# Tuning a nanobody against the UPF0102 protein BURKHO8Y_240212

Target, from Burkholderiales: MSKSLGDAFEAHALHYLERQRMRLVARNVRCRGGEIDLVMMDERGALVFVEVRARKGRGFADAATSIGVTKRERLVRAAQHYLATWRGALPACRFDVIAFDAGRIRWLPDAFRADES

Starting nanobody, numbered sequentially along the chain: EVQLVESGGGLVQTGDSLRLSCAASGSIAGADGMAWFRQAPGKQRELVARVISDGITGYADFAKVRFTISRDTAKQTVYLQMSSLRPEDTAVYYCAVALSGYLYWGQGTQVTVSS

Predicted starting complex, target first:
Amino acid sequence: MSKSLGDAFEAHALHYLERQRMRLVARNVRCRGGEIDLVMMDERGALVFVEVRARKGRGFADAATSIGVTKRERLVRAAQHYLATWRGALPACRFDVIAFDAGRIRWLPDAFRADES
Amino acid sequence: EVQLVESGGGLVQTGDSLRLSCAASGSIAGADGMAWFRQAPGKQRELVARVISDGITGYADFAKVRFTISRDTAKQTVYLQMSSLRPEDTAVYYCAVALSGYLYWGQGTQVTVSS
Repeated sequence: MSKSLGDAFEAHALHYLERQRMRLVARNVRCRGGEIDLVMMDERGALVFVEVRARKGRGFADAATSIGVTKRERLVRAAQHYLATWRGALPACRFDVIAFDAGRIRWLPDAFRADES
Repeated sequence: EVQLVESGGGLVQTGDSLRLSCAASGSIAGADGMAWFRQAPGKQRELVARVISDGITGYADFAKVRFTISRDTAKQTVYLQMSSLRPEDTAVYYCAVALSGYLYWGQGTQVTVSS
């Protein structure tokens, strides 16, 4: 994956979410065996772990709504590590997906759950 | 290599208390944080409580009043004191330790709360 292309999609996703009144907390969070593209805070103080995906031109559910098991596991692993070391008051959290699909941005809030419903 | 062993689970009645323990083999002296997670049948694993290296604790909303996380650094042990248990607290409880960029997990201990 081209680093500059991936960075551009992440920057676009970040800008989009900021227009939804979310605040950036962290980018490119990594642990052993896991990673999170963006960590955002919504208006209510919830942490939002965001996966940014970019697919060319398929229009299928597997581009935007079907995250592979390995990628889900890596995201969940990184989120659990992040929460275990979080220094503030422990917020509610959720997982969102931002997909760039067929030239359109799609925001899938609460796309799946790992820690609570 | 770090191995974590939880103990203290069991079958109890609504309103009872339990103390869960998590003992580490291998050094966790440099751990960034220690935590308890739980997983109820058919649900995702969720954070219950955590304590970070400087001793600051944090709790999920459902745990704030009824649960207390603590640690004994000398014994390399982390505890979860649970009181006023309810049937919705029924779950496998997992200890976790964040060390060297990795989250180590125990095998879990079952807590079952009957009405």

All structures and binding effects here come from computation, not experiment.

## Round 1

Problem: What do I52T and L103I do to the nanobody's binding?

Solution: Predicted binding drops sharply, with no reliable pose. In the starting design, Ile52 in CDR2 rests against target Thr85 and Arg87, and Leu103 in CDR3 against target Gln80 and His81. Threonine's polarity or isoleucine's earlier branching could spoil that packing.

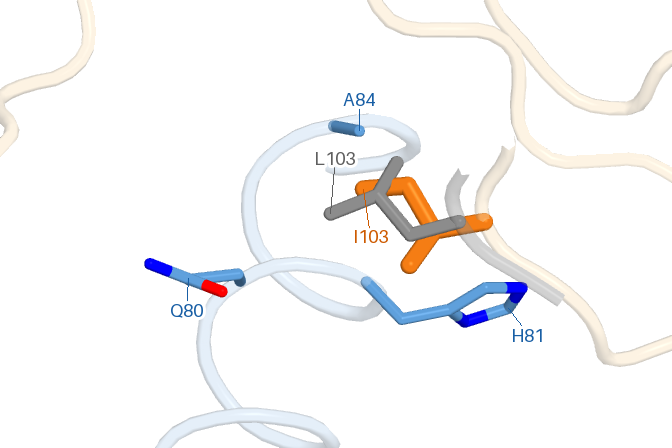
L103I near target Gln80, His81 and Ala84, with the old side chain gray, the new orange and target residues blue. Only one of the repeated predictions is pictured each time, with dashes for its possible hydrogen bonds; only those that persist from model to model count as bonds in the text.

## Round 2

Problem: Do R50K and D54L push affinity up or down?

Solution: Far down, and the model cannot place the binder confidently. Both swaps are in CDR2. Arg50 hydrogen-bonds to the target backbone at Trp86 and Gly88, which lysine may struggle to match. Asp54 forms a salt bridge with target Arg87, which leucine cannot.

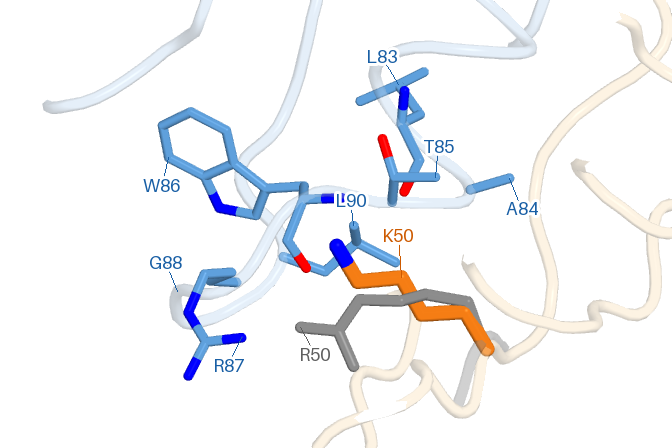
R50K overlaid on the earlier pose, beside target Ala84, Trp86 and Gly88.

## Round 3

Problem: Imagine the starting design with Y59P and Y104A. How does its affinity compare?

Solution: Predicted affinity is higher, making this the current lead. Pro59 in CDR2 grazes target Leu90 as tyrosine did, while Ala104 in CDR3 gives up a faint touch on target Arg32.

The gain may be indirect. Binder Asp32, Ile56 and Leu99 pick up contacts with target Thr85, Arg87 and His81 respectively, although binder Ala35 and Gln44 lose theirs.

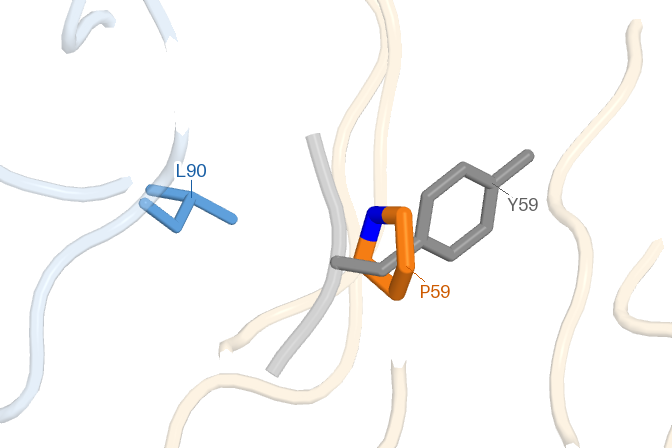
Y59P beside target Leu90.

## Round 4

Problem: With G33A, R50N and S100G, is the complex more or less stable?

Solution: More stable in the model, so all three carry forward. Ala33 in CDR1 adds a methyl group against target Thr85. The shorter Asn50 hydrogen-bonds to the target backbone at Ala84 and Trp86, giving up arginine's reach to Gly88 and Leu90. Gly100 in CDR3 drops a marginal contact with target Arg32. A closer fit against the helix is plausible, though no swap is isolated.

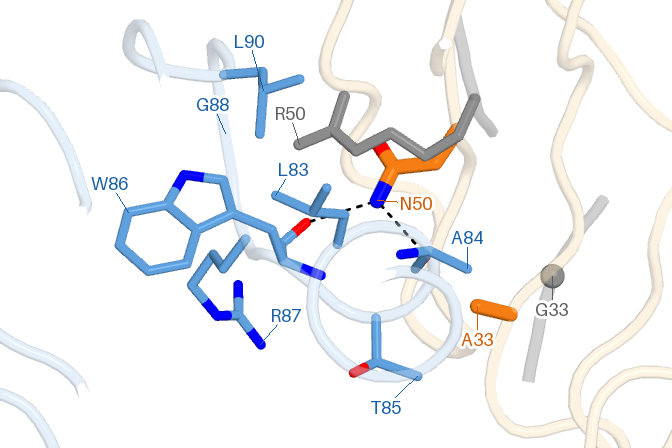
R50N and G33A around target Ala84, Thr85 and Trp86.

## Round 5

Problem: How do D54E and T57I affect binding?

Solution: Modelled binding is far weaker, without a dependable pose. Glutamate keeps the charge, but its extra carbon may misalign the salt bridge to target Arg87. Thr57, also in CDR2, only brushes target Gly88, so isoleucine's part is unclear.

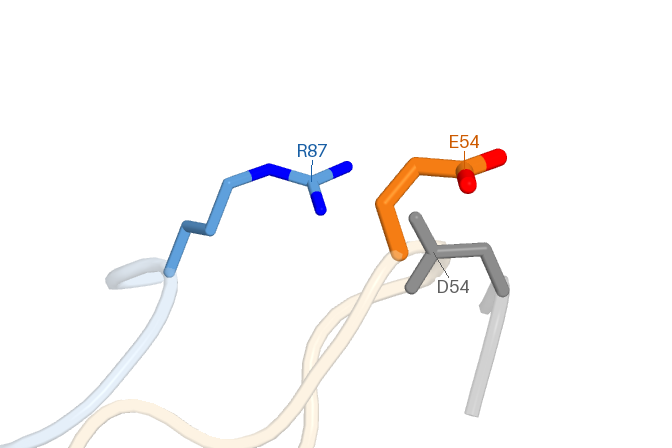
D54E overlaid on the earlier pose, beside target Arg87.

## Round 6

Problem: Which way do N50R, G58S and A98S move affinity?

Solution: Steeply down, by prediction. Yet Arg50 regains its old contacts, Ser58 in CDR2 hydrogen-bonds to the backbone of target Gly88, and Ser98 in CDR3 bonds to target His81. Target Ala84 loses its hydrogen bond from position 50 and its packing with binder Ala35, but the contacts do not readily explain so large a fall.

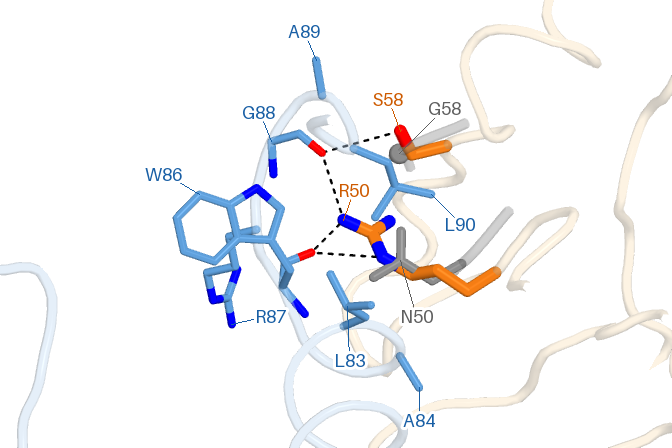
N50R and G58S near target Trp86, Gly88 and Leu90.

## Round 7

Problem: Picture the current lead with D32W and D54E. How does it compare?

Solution: Expected affinity is much lower, and no convincing pose emerges. Tryptophan adds bulk in CDR1 where Asp32 just reaches target Thr85. D54E appears in a second steep loss, suggesting that length matters opposite target Arg87, though it is never tested alone.

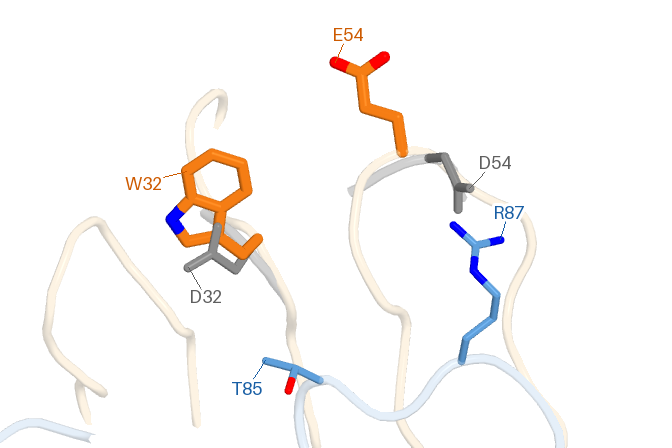
D32W and D54E overlaid on the earlier pose, near target Thr85 and Arg87.

## Round 8

Problem: Would N50L and I56L stabilize or destabilize the complex?

Solution: They greatly destabilize the modelled complex, leaving its pose uncertain. Leucine is close to Asn50 in size, but its side chain cannot hydrogen-bond to the target backbone. I56L also reshapes a CDR2 side chain lying against target Arg87.

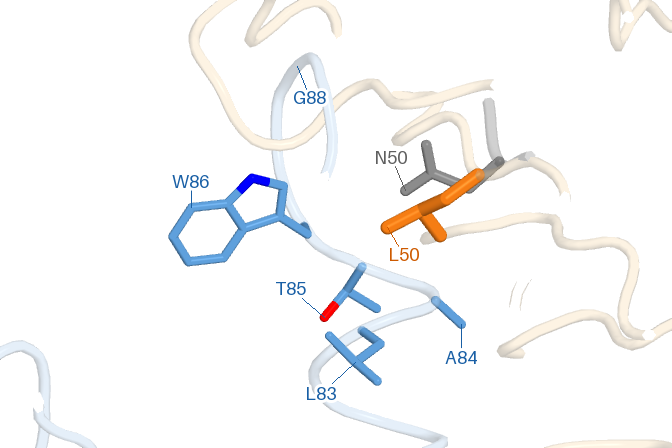
N50L overlaid on the earlier pose, near target Ala84 and Trp86.

## Round 9

Problem: What is the binding consequence of N50L with A98R?

Solution: A large predicted loss, with no trustworthy pose. The amide at position 50 is gone again, and a long, charged arginine may not fit where Ala98 skims target His81 and Thr85.

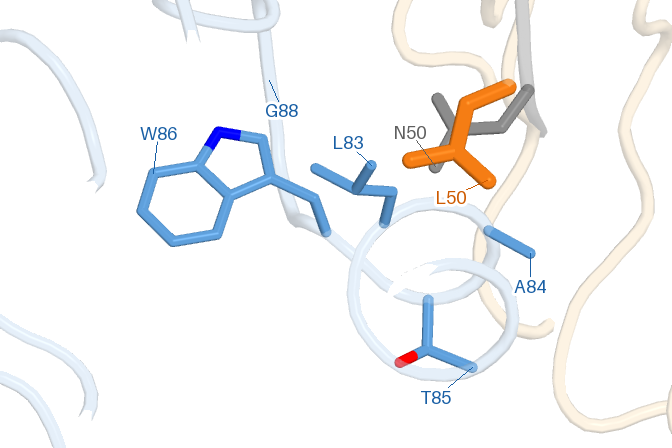
N50L overlaid on the earlier pose, beside target Leu83 through Trp86.

## Round 10

Problem: Do P59F, A98G and Y102F raise or lower affinity?

Solution: Neither, the model suggests, so the current lead stays. Phe59 keeps the backbone hydrogen bond that Pro59 now makes with target Leu90, and Gly98 still grazes target His81. Phe102 in CDR3 packs against target Arg32 as tyrosine does, so the hydroxyl seems dispensable. New CDR1 contacts bring no net gain.

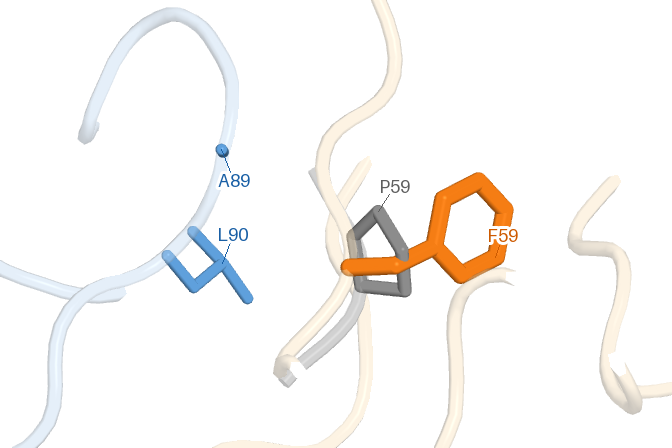
P59F beside target Ala89 and Leu90.

## Round 11

Problem: Suppose the binder carries A33V, N50Y and G58A. How does its affinity compare?

Solution: It is predicted to be much lower, with no settled pose. Each swap adds bulk, facing target Thr85, Ala84 and Gly88 respectively, so crowding is a reasonable guess.

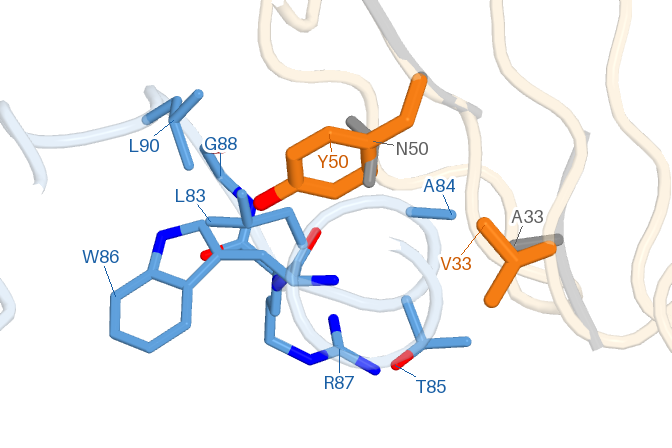
N50Y and A33V overlaid on the earlier pose, near target Ala84, Thr85 and Trp86.

## Round 12

Problem: With I56L and A98L, is the complex more or less stable?

Solution: Far less stable in the calculation, which finds no reliable pose. Leucine may overfill Ala98's spot beside target His81 and Thr85, or sit poorly against target Arg87 at position 56.

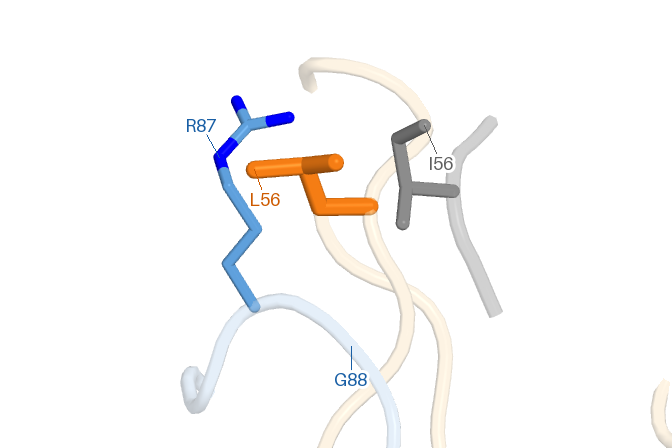
I56L overlaid on the earlier pose, near target Arg87 and Gly88.

## Round 13

Problem: What do I56F, G58N and P59S do to binding?

Solution: Predicted binding is about unchanged, and the current lead stays. Phe56 preserves packing on target Arg87. Asn58 gains a hydrogen bond to the backbone of target Gly88 and packs against Leu90, while Ser59 loses the backbone bond to that leucine. These effects may cancel.

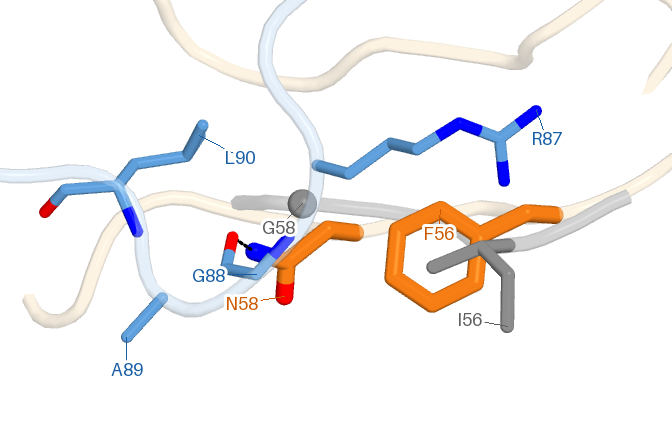
G58N and I56F near target Arg87, Gly88 and Leu90.

## Round 14

Problem: Do D32K and N50T send affinity up or down?

Solution: Far down in the prediction, with the pose unresolved. Threonine may be too short to reproduce Asn50's bonds to target Ala84 and Trp86. Lysine reverses a CDR1 charge facing an arginine-rich target, which could also hurt.

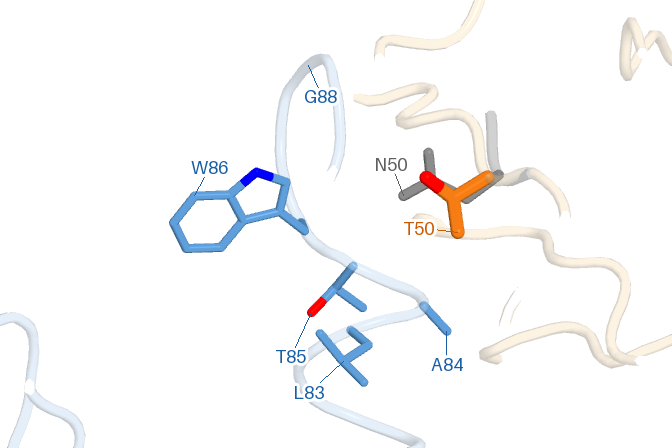
N50T overlaid on the earlier pose, near target Ala84 and Trp86.

## Round 15

Problem: Imagine adding N50Q, I52L and T57R. How does affinity compare?

Solution: Computed affinity is much lower, and the binder has no clear placement. Glutamine moves Asn50's amide one carbon outward, perhaps out of register with the target backbone. Leu52 alters the branching beside target Thr85 and Arg87, and Arg57 brings positive charge near that arginine. Any could contribute.

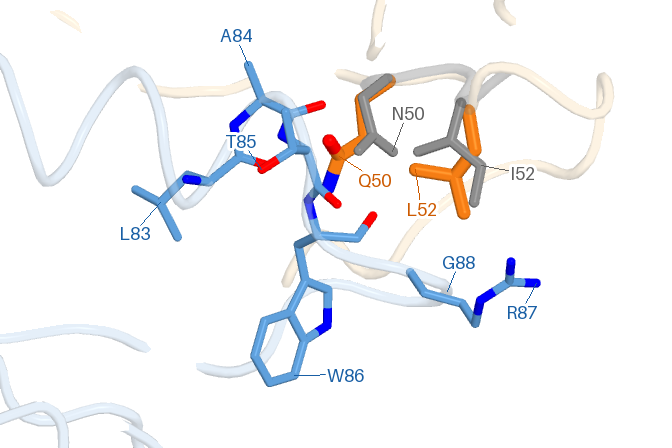
N50Q and I52L overlaid on the earlier pose, near target Ala84 through Arg87.

## Round 16

Problem: Would I52L and G101S make the complex more or less stable?

Solution: More stable, the model says, and this becomes the current lead. Leu52 keeps the packing on target Thr85 and Arg87, so leucine alone probably did not cause the previous loss. Ser101 in CDR3 retains the backbone bond to target Arg32 and adds contact with Cys31. Binder Gly100 also gains a backbone hydrogen bond to target His81.

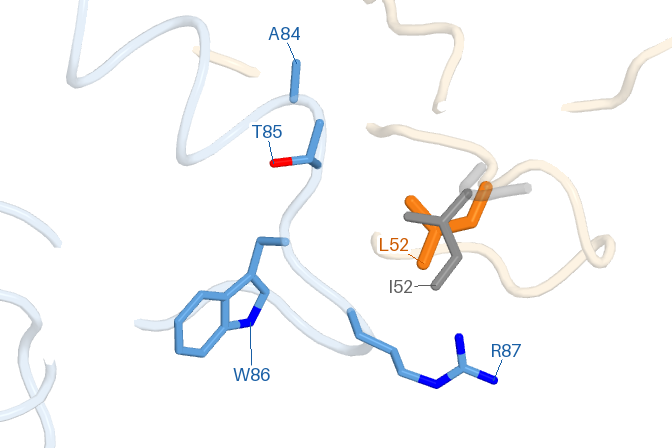
I52L beside target Thr85 and Arg87.

## Round 17

Problem: How do P59Y and S101G affect binding?

Solution: Predicted binding barely changes, so neither is kept. The backbone bonds to target Leu90 and Arg32 survive, while contacts with target Cys31, Leu83, Ala84 and His81 are trimmed. Ser101 therefore looks nonessential, at least alongside Tyr59.

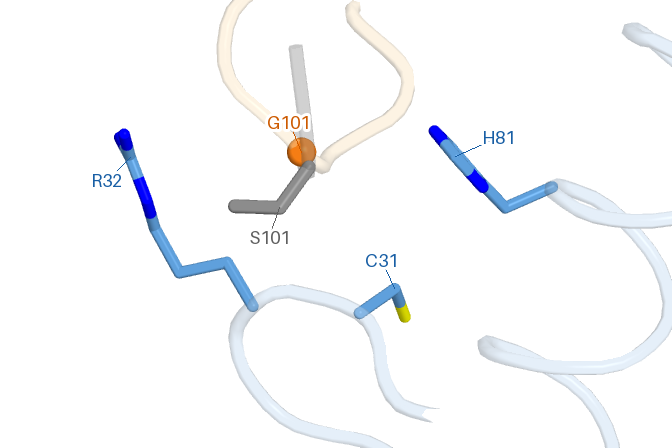
S101G near target Cys31, Arg32 and His81.

## Round 18

Problem: Which way do N50M, G58L and G100S move affinity?

Solution: Sharply down in the model, with no credible pose. Methionine cannot replace Asn50's hydrogen bonds to target Leu83, Ala84 and Trp86. Leu58 may crowd the target's Gly88 loop, and Ser100 may disturb the backbone bond to target His81.

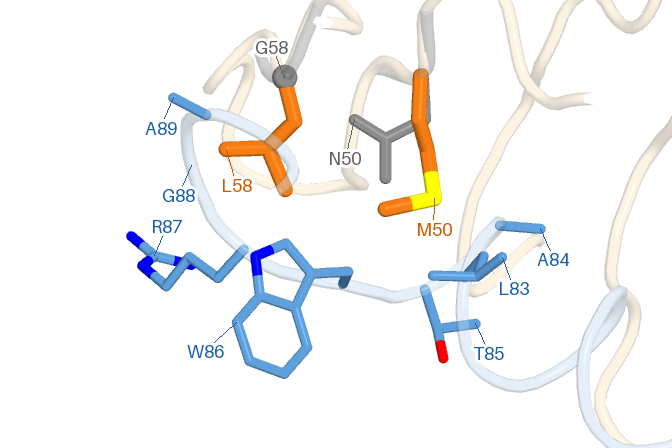
N50M and G58L overlaid on the earlier pose, near target Leu83 through Ala89.

## What this target wants

The best design comes from round 16, carries G33A, R50N, I52L, Y59P, S100G, G101S and Y104A, and is predicted to bind far better than the start.

Final nanobody: EVQLVESGGGLVQTGDSLRLSCAASGSIAGADAMAWFRQAPGKQRELVANVLSDGITGPADFAKVRFTISRDTAKQTVYLQMSSLRPEDTAVYYCAVALGSYLAWGQGTQVTVSS

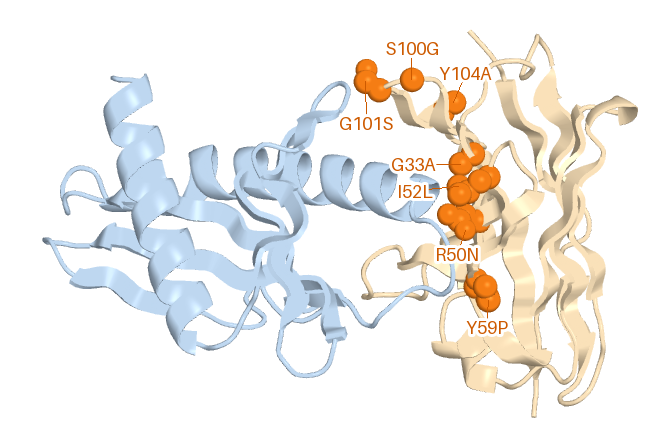
The final complex, target pale blue and nanobody pale orange, with changed side chains as orange spheres.

The predictions favor compact side chains against the target's helix: Ala33 on Thr85, Ala35 on Ala84, and Asn50 bonding to exposed backbone at the helix end. Binder Phe37, Leu47, Leu103 and Trp105 supply hydrophobic packing along that helix.

Target Arg87 is best met by Asp54's charge, flanked by Leu52 and by isoleucine or phenylalanine at 56. Target Arg32 takes an aromatic ring at binder position 102, a backbone bond from 101 and a salt bridge from Glu1. Position 59 tolerates varied side chains, probably because it binds through its backbone.

The predictions discourage replacing Asn50, lengthening or neutralizing Asp54, leucine at 56 and bulk at 98. Every swap came with others, so these remain inferences.